Fitting a nanobody to a response regulator receiver domain

This site on a response regulator receiver domain from Pseudomonadota mixes exposed charges with oily side chains. Aspartates and lysines lie close to methionines, prolines and a phenylalanine, so a binder has to cover the greasy parts without stranding a charge away from water.

The target sequence: MIGKMATKKILIVDDNEEVRNLIFLSLNMMSYDLYQAGDSDQATSQFEKQLPDLVVLDIMLPGDKSGLDLCAEFKKNGKHNCKIILLSAMSQPADISKGYDAGADAYITKPFSPMALIREIHKLAR

The starting nanobody: EVQLVESGGGQVETGGSLRLSCQASGSLSSLYRMAWFRQRPGKEREFVATIIISDGRTTYGSSVKGRFTISRDNAKSTVYLQMNSLKPEDTAVYYCYAGYRFSESWGQGTQVTVSS

Computed backbone of the complex, before any changes:
Amino acid sequence: MIGKMATKKILIVDDNEEVRNLIFLSLNMMSYDLYQAGDSDQATSQFEKQLPDLVVLDIMLPGDKSGLDLCAEFKKNGKHNCKIILLSAMSQPADISKGYDAGADAYITKPFSPMALIREIHKLAR
Amino acid sequence: EVQLVESGGGQVETGGSLRLSCQASGSLSSLYRMAWFRQRPGKEREFVATIIISDGRTTYGSSVKGRFTISRDNAKSTVYLQMNSLKPEDTAVYYCYAGYRFSESWGQGTQVTVSS
């Protein structure tokens, strides 16, 4: 422990590098430790290695697990009280309900405002 | 918003082949990737295949690797899914997907039915 408060760790999972980089740069001005993943395998590896406090998680990822699958796994297997924000174009009430049933702390529909996402990240990472 | 229209679905016997097409309403060069997802009866949508527009890299779901091939024709703004060695478990609605800045678009879906 090298400070008064532990630095919050945020994992950003989205297959679009430009989206990940924009979020990364927007948050890098804050005192967060930031990690990235572009697919479901990388997301699992980073989650296990870094034990993030918050995960921004796109539901429709390349790979054999969706963001819903990962959300449920991270909530079940994470002992460190991880917060999860899901991103999805699926906006019907049943779709949103499935996200919260999987353990999500927030569900943001696409298209999304980067500023709105950053605000939600700050809110949940407090 | 990019519009996506799938075609090529239908009924085929086990071991058969189908080719799905997905035409986008604009140049593919404005997109980050195109992909196919499918929804099998009683299941959530699952990833099938993707192609990154900038460099042509492809990735496949483990259940279809070696049997399915995603490809594109930039001049026709079209992405294809060649499905070979089809199995009953490939029966699903197949959805075309386009990923672009902060958003995504989906086609209406096309039914593929593989009979035993």

All structures and outcomes here are computed, so better and worse refer to predictions, not measured affinities. Numbering runs sequentially along each chain, not by an antibody scheme. Edited residues belong to the binder, and the residues they touch to the target. Each trial modifies the working design, the best so far, and its edits are kept only if the prediction improves.

What does Y32N + F102W do to the starting design? Tyr32, in the CDR1 loop, lies against Asp15 and Asn16 and hydrogen-bonds to the Asp15 backbone. Phe102, in CDR3, nestles among Val19, Leu22, Phe112 and Pro114, with a backbone hydrogen bond to Phe112.

Result: Predicted affinity falls sharply, and the nanobody has no reliable placement. Tryptophan may be too bulky for that hydrophobic patch, or asparagine may cover too little.

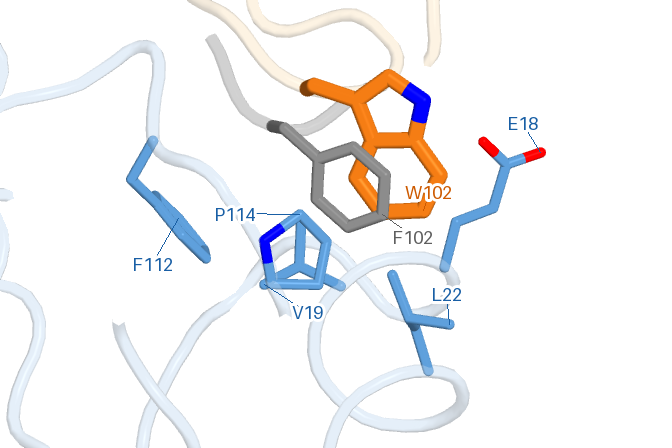
F102W near target Val19, Leu22 and Phe112, with the old side chain gray, the new one orange and target residues blue. The close-ups each come from a single predicted structure, whose polar contacts are dashed; only those that persist from model to model count as bonds in the text.

How does Y32H + S103D fare? Tyr32 meets Asp15 and Asn16, while Ser103 in CDR3 rests on Pro111.

Result: The pair is predicted to boost binding and joins the working design. His32 keeps the backbone hydrogen bond and adds another to Asp15, Asp103 stays on Pro111, and binder Trp106 gains contact with target Met90. The extra bond may help, though neither edit is tested alone.

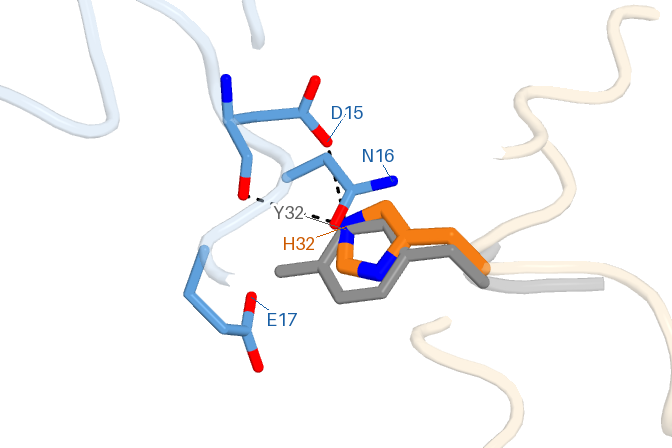
Y32H beside target Asp15, Asn16 and Glu17.

What about H32R + R33Y? His32 hydrogen-bonds to Asp15. Its CDR1 neighbor Arg33 forms a salt bridge with that aspartate and a hydrogen bond to the Met60 backbone.

Result: Modelled affinity drops steeply, leaving the complex uncertain. Tyrosine cannot form the salt bridge, and an arginine one position earlier apparently cannot stand in.

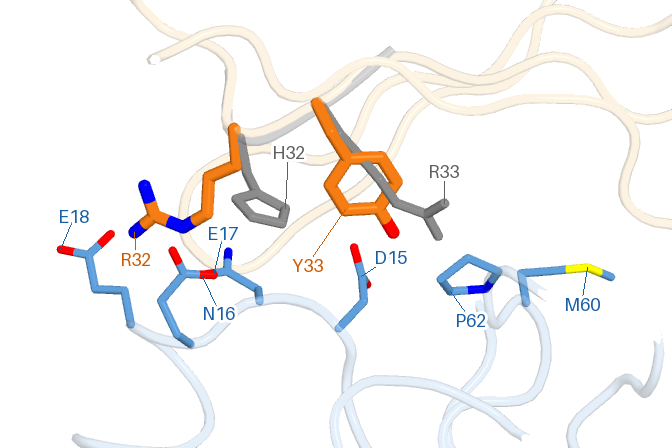
H32R + R33Y with target Asp15, Asn16, Met60 and Pro62.

What happens with F102N + D103I? Phe102 covers the patch around Val19 and Phe112, and Asp103 leans on Pro111.

Result: These edits are predicted to diminish binding greatly, and no trustworthy arrangement emerges. A small polar amide is probably a poor replacement for a ring among oily side chains.

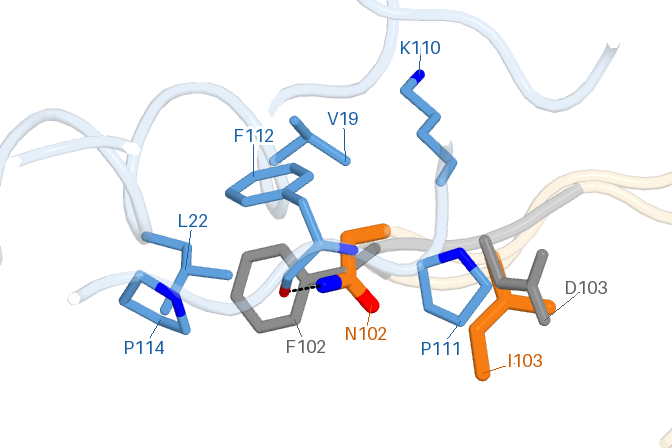
F102N + D103I near target Val19, Leu22, Pro111 and Phe112.

And F102L + D103E? The same patch and Pro111 contacts are involved, with one side chain staying hydrophobic and the other acidic.

Result: Predicted affinity plunges, with no dependable docking. Greasiness alone may not suffice at 102, since leucine lacks the broad, flat ring, although the longer acid could also contribute.

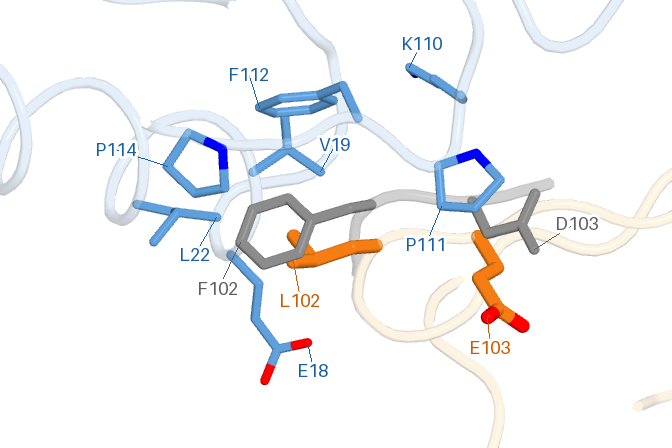
F102L + D103E near target Val19, Leu22, Pro111 and Phe112.

Where does Y100A + F102L lead? Tyr100 in CDR3 only grazes Asn16, whereas Phe102 sits against the hydrophobic patch.

Result: Expected binding is far weaker, and the binder's position is unresolved. Leu102 is common to this trial and the previous one, which casts suspicion on losing the phenylalanine.

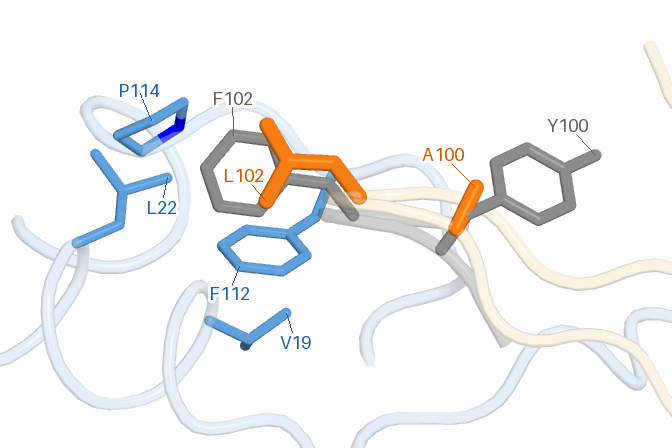
Y100A + F102L with target Val19, Leu22, Phe112 and Pro114.

What comes of Y97W + Y100F? Both CDR3 tyrosines make only glancing contact, Tyr97 with Met60 and Tyr100 with Asn16.

Result: Predicted affinity falls a long way, and the model cannot place the nanobody with confidence. Such faint contacts do not explain this, though tryptophan might crowd the base of the loop.

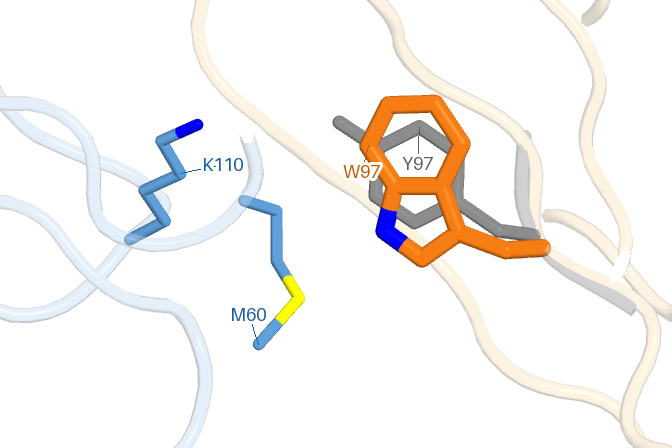
Y97W near target Met60 and Lys110.

How does the interface respond to Y100R + D103W? Tyr100 brushes Asn16, and Asp103 lies on Pro111.

Result: The combination is predicted to diminish binding. Both new residues keep those contacts, but binder Phe102 loses its backbone bond to target Phe112, and binder Trp106 leaves target Met90. The larger side chains may nudge CDR3 out of position.

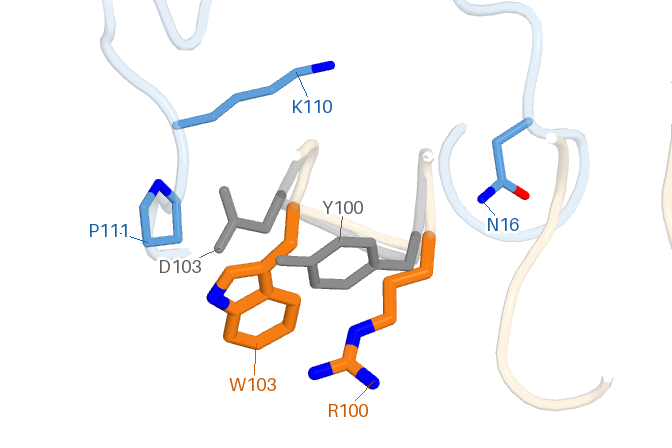
Y100R + D103W beside target Asn16, Lys110 and Pro111.

What does H32Y + Y97Q bring? His32 hydrogen-bonds to Asp15 and touches Asn16, while Tyr97 skims Met60.

Result: Predicted affinity rises, and both edits are carried forward. The restored Tyr32 lies against Asp15 and Asn16 without histidine's hydrogen bonds, Gln97 still skims Met60, and binder Trp106 loses target Met90. The contacts do not explain the gain, but they suggest His32's bonds were dispensable.

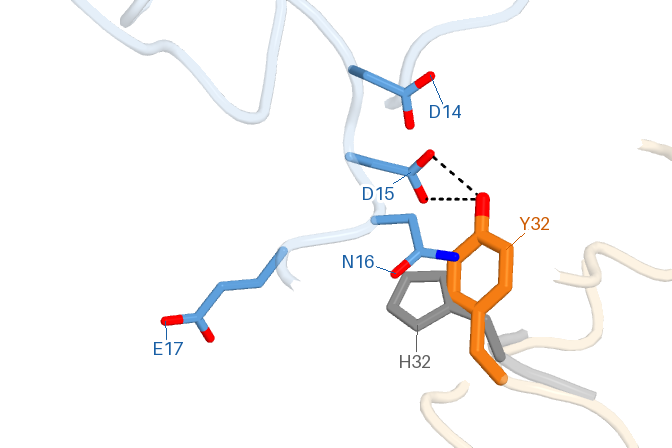
H32Y beside target Asp14, Asp15 and Asn16.

What is the effect of R33N + R101Y? Arg33 holds Asp15 and the Met60 backbone. Arg101 in CDR3 lightly touches Asn16, Glu18 and Val19.

Result: Computed affinity collapses, and the binding geometry is left in doubt. Two positive charges vanish from an acidic neighborhood, and the Arg33 salt bridge is probably the greater loss.

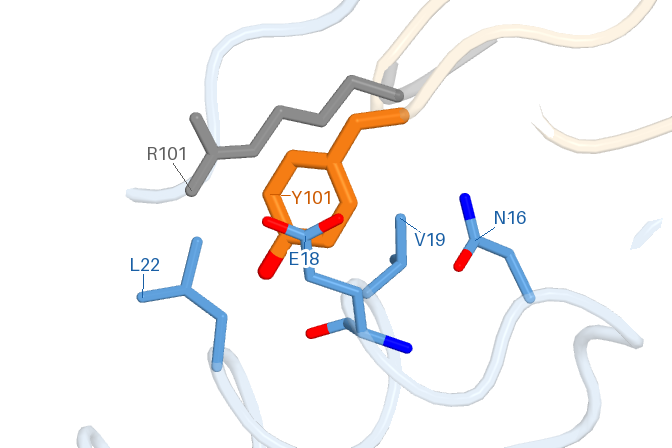
R101Y near target Asn16, Glu18 and Val19.

How about R33Y + D103S? Arg33 pairs with Asp15, and Asp103, which touches Pro111, returns to its starting identity.

Result: The edits are predicted to diminish binding severely, with no credible complex. The starting design docks with Ser103, so removing the arginine is the likelier cause.

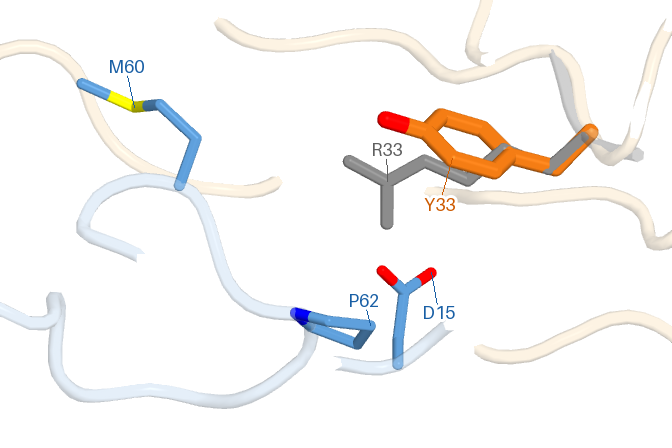
R33Y with target Asp15, Met60 and Pro62.

What follows from F102H + D103G? Phe102 contacts Val19, Leu22, Phe112 and Pro114, next to Asp103 on Pro111.

Result: Predicted affinity is much lower, and no placement is convincing. Histidine offers a ring, but a smaller, polar one that likely suits the patch poorly. Glycine may also loosen the loop.

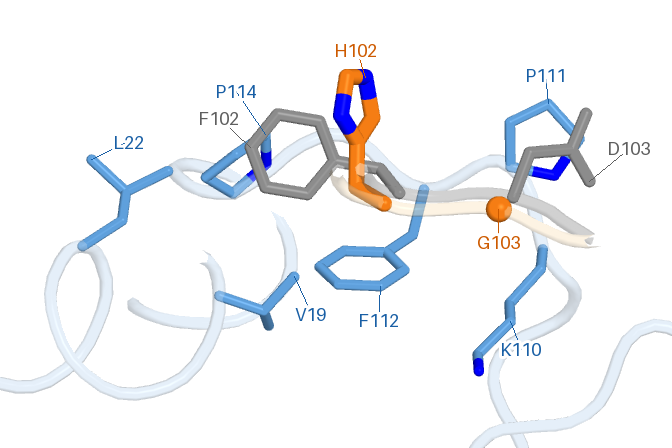
F102H + D103G near target Val19, Leu22, Pro111 and Phe112.

How does Y100L + R101K play out? Tyr100 now has no steady contact with the target, and Arg101 sits at the fringe of Asn16, Glu18 and Val19.

Result: This pair is predicted to boost binding and enters the working design. Leu100 grazes Asn16, Lys101 keeps the same light contacts and positive charge, and binder Trp106 regains target Met90. The benefit may come indirectly, from how the loop settles.

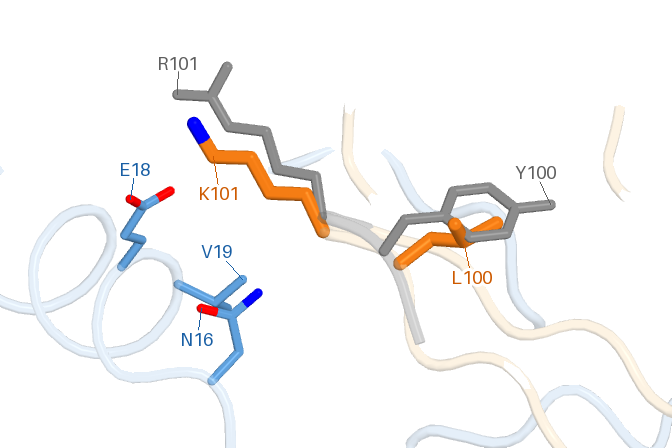
Y100L + R101K beside target Asn16, Glu18 and Val19.

What does D103H + E104Y do? Asp103 rests on Pro111. Glu104, also in CDR3, touches Ala89 and forms a salt bridge with Lys110, despite lying near the like-charged Asp58.

Result: Modelled affinity falls heavily, and the docking becomes unreliable. Pairing with Lys110 plausibly outweighs any repulsion from Asp58, though His103 may share the responsibility.

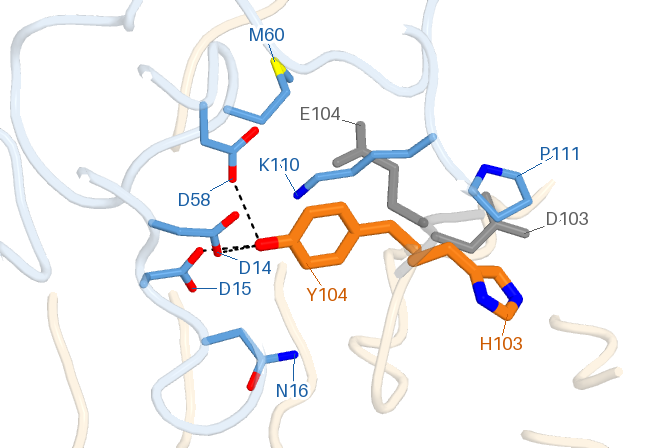
D103H + E104Y near target Asp58, Lys110 and Pro111.

What happens under L100R + K101D? Leu100 is just within reach of Asn16, and Lys101 of Asn16, Glu18 and Val19.

Result: Predicted affinity falls. Arg100 still brushes Asn16, and Asp101 gains a hydrogen bond to it. An acid near target Glu18 may cost more than that bond returns, but Arg100 also featured in an earlier decline.

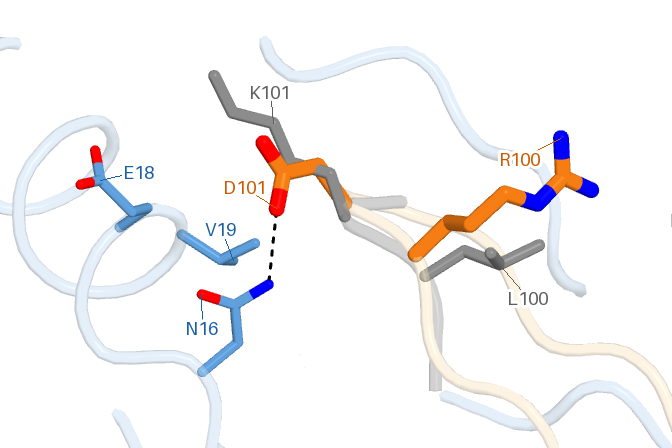
L100R + K101D beside target Asn16, Glu18 and Val19.

And K101G + D103S? These positions flank binder Phe102, with Lys101 edging toward Glu18 and its neighbors, and Asp103 against Pro111.

Result: A large drop in binding is predicted, with no settled orientation. The modest contacts at stake hardly account for it. Glycine might leave the loop too flexible to present Phe102.

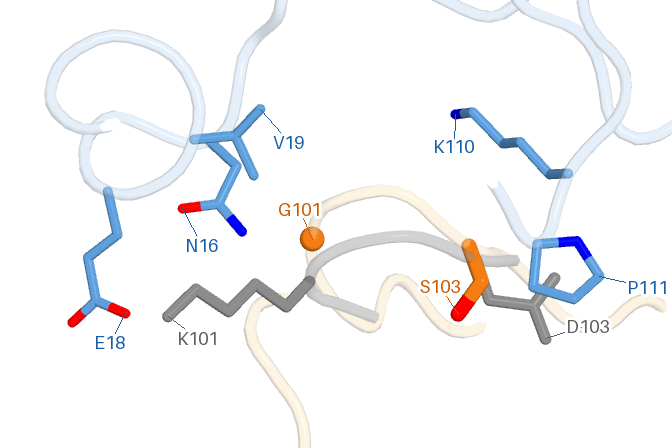
K101G + D103S near target Asn16, Glu18, Lys110 and Pro111.

What does Y32H + R33E yield? Tyr32 now hydrogen-bonds to Asp15 and touches Asn16, while Arg33 engages Asp15 and the Met60 backbone.

Result: Predicted affinity tumbles, and the complex cannot be modelled with confidence. His32 was tolerated earlier, which points to Glu33 replacing attraction to Asp15 with repulsion.

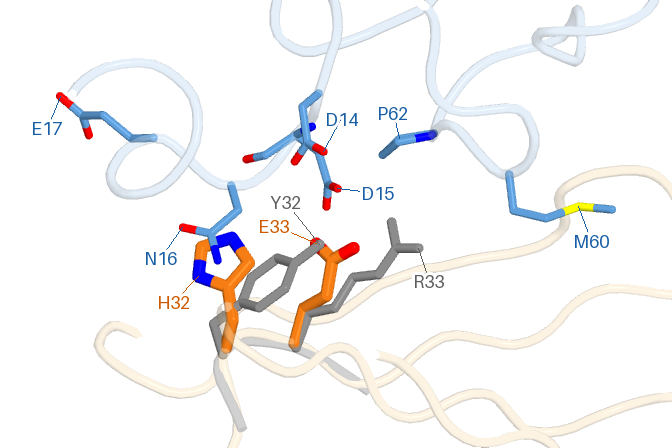
Y32H + R33E with target Asp15, Asn16, Met60 and Pro62.

The best design overall carries Y97Q + Y100L + R101K + S103D, with Tyr32 back in place. Its interface is confidently modelled, and its predicted binding is far better than the starting design's.

The final sequence: EVQLVESGGGQVETGGSLRLSCQASGSLSSLYRMAWFRQRPGKEREFVATIIISDGRTTYGSSVKGRFTISRDNAKSTVYLQMNSLKPEDTAVYYCQAGLKFDESWGQGTQVTVSS

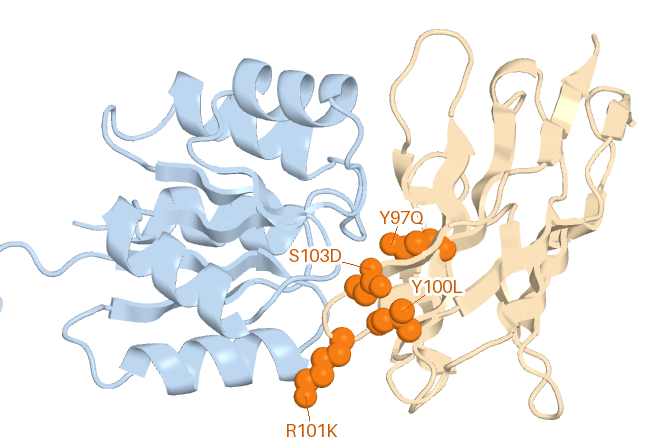
The final complex, with the target pale blue, the binder pale orange and side chains that differ from the start as orange spheres.

So what does this target want? The predictions favor three binder anchors: Arg33 for Asp15 and the Met60 backbone, Phe102 for the patch of Val19, Leu22, Phe112 and Pro114, and an acidic Glu104 for Lys110. Every trial replacing one of them fares far worse, although edits always come in pairs and Glu104 is changed only once.

The binder's framework adds contacts that no trial edits. Phe37, Arg45 and Trp106 surround target Met60, with Trp106 also reaching Met90. Binder Phe47 covers target Pro62 and Gly63, binder Glu44 pairs with target Lys98, and binder Ser62 hydrogen-bonds to target Asp64.

The predicted gains come from around the anchors. Tyrosine or histidine suits binder position 32, and the favored CDR3 combines polar Gln97, aliphatic Leu100, positive Lys101 and a short, acidic Asp103. The predictions argue against losing the charge at 33 or 104 and against swapping Phe102, even for another ring. More tentatively, they disfavor tryptophan at 97, arginine at 100, an acid at 101, bulk at 103 and glycine on either side of Phe102.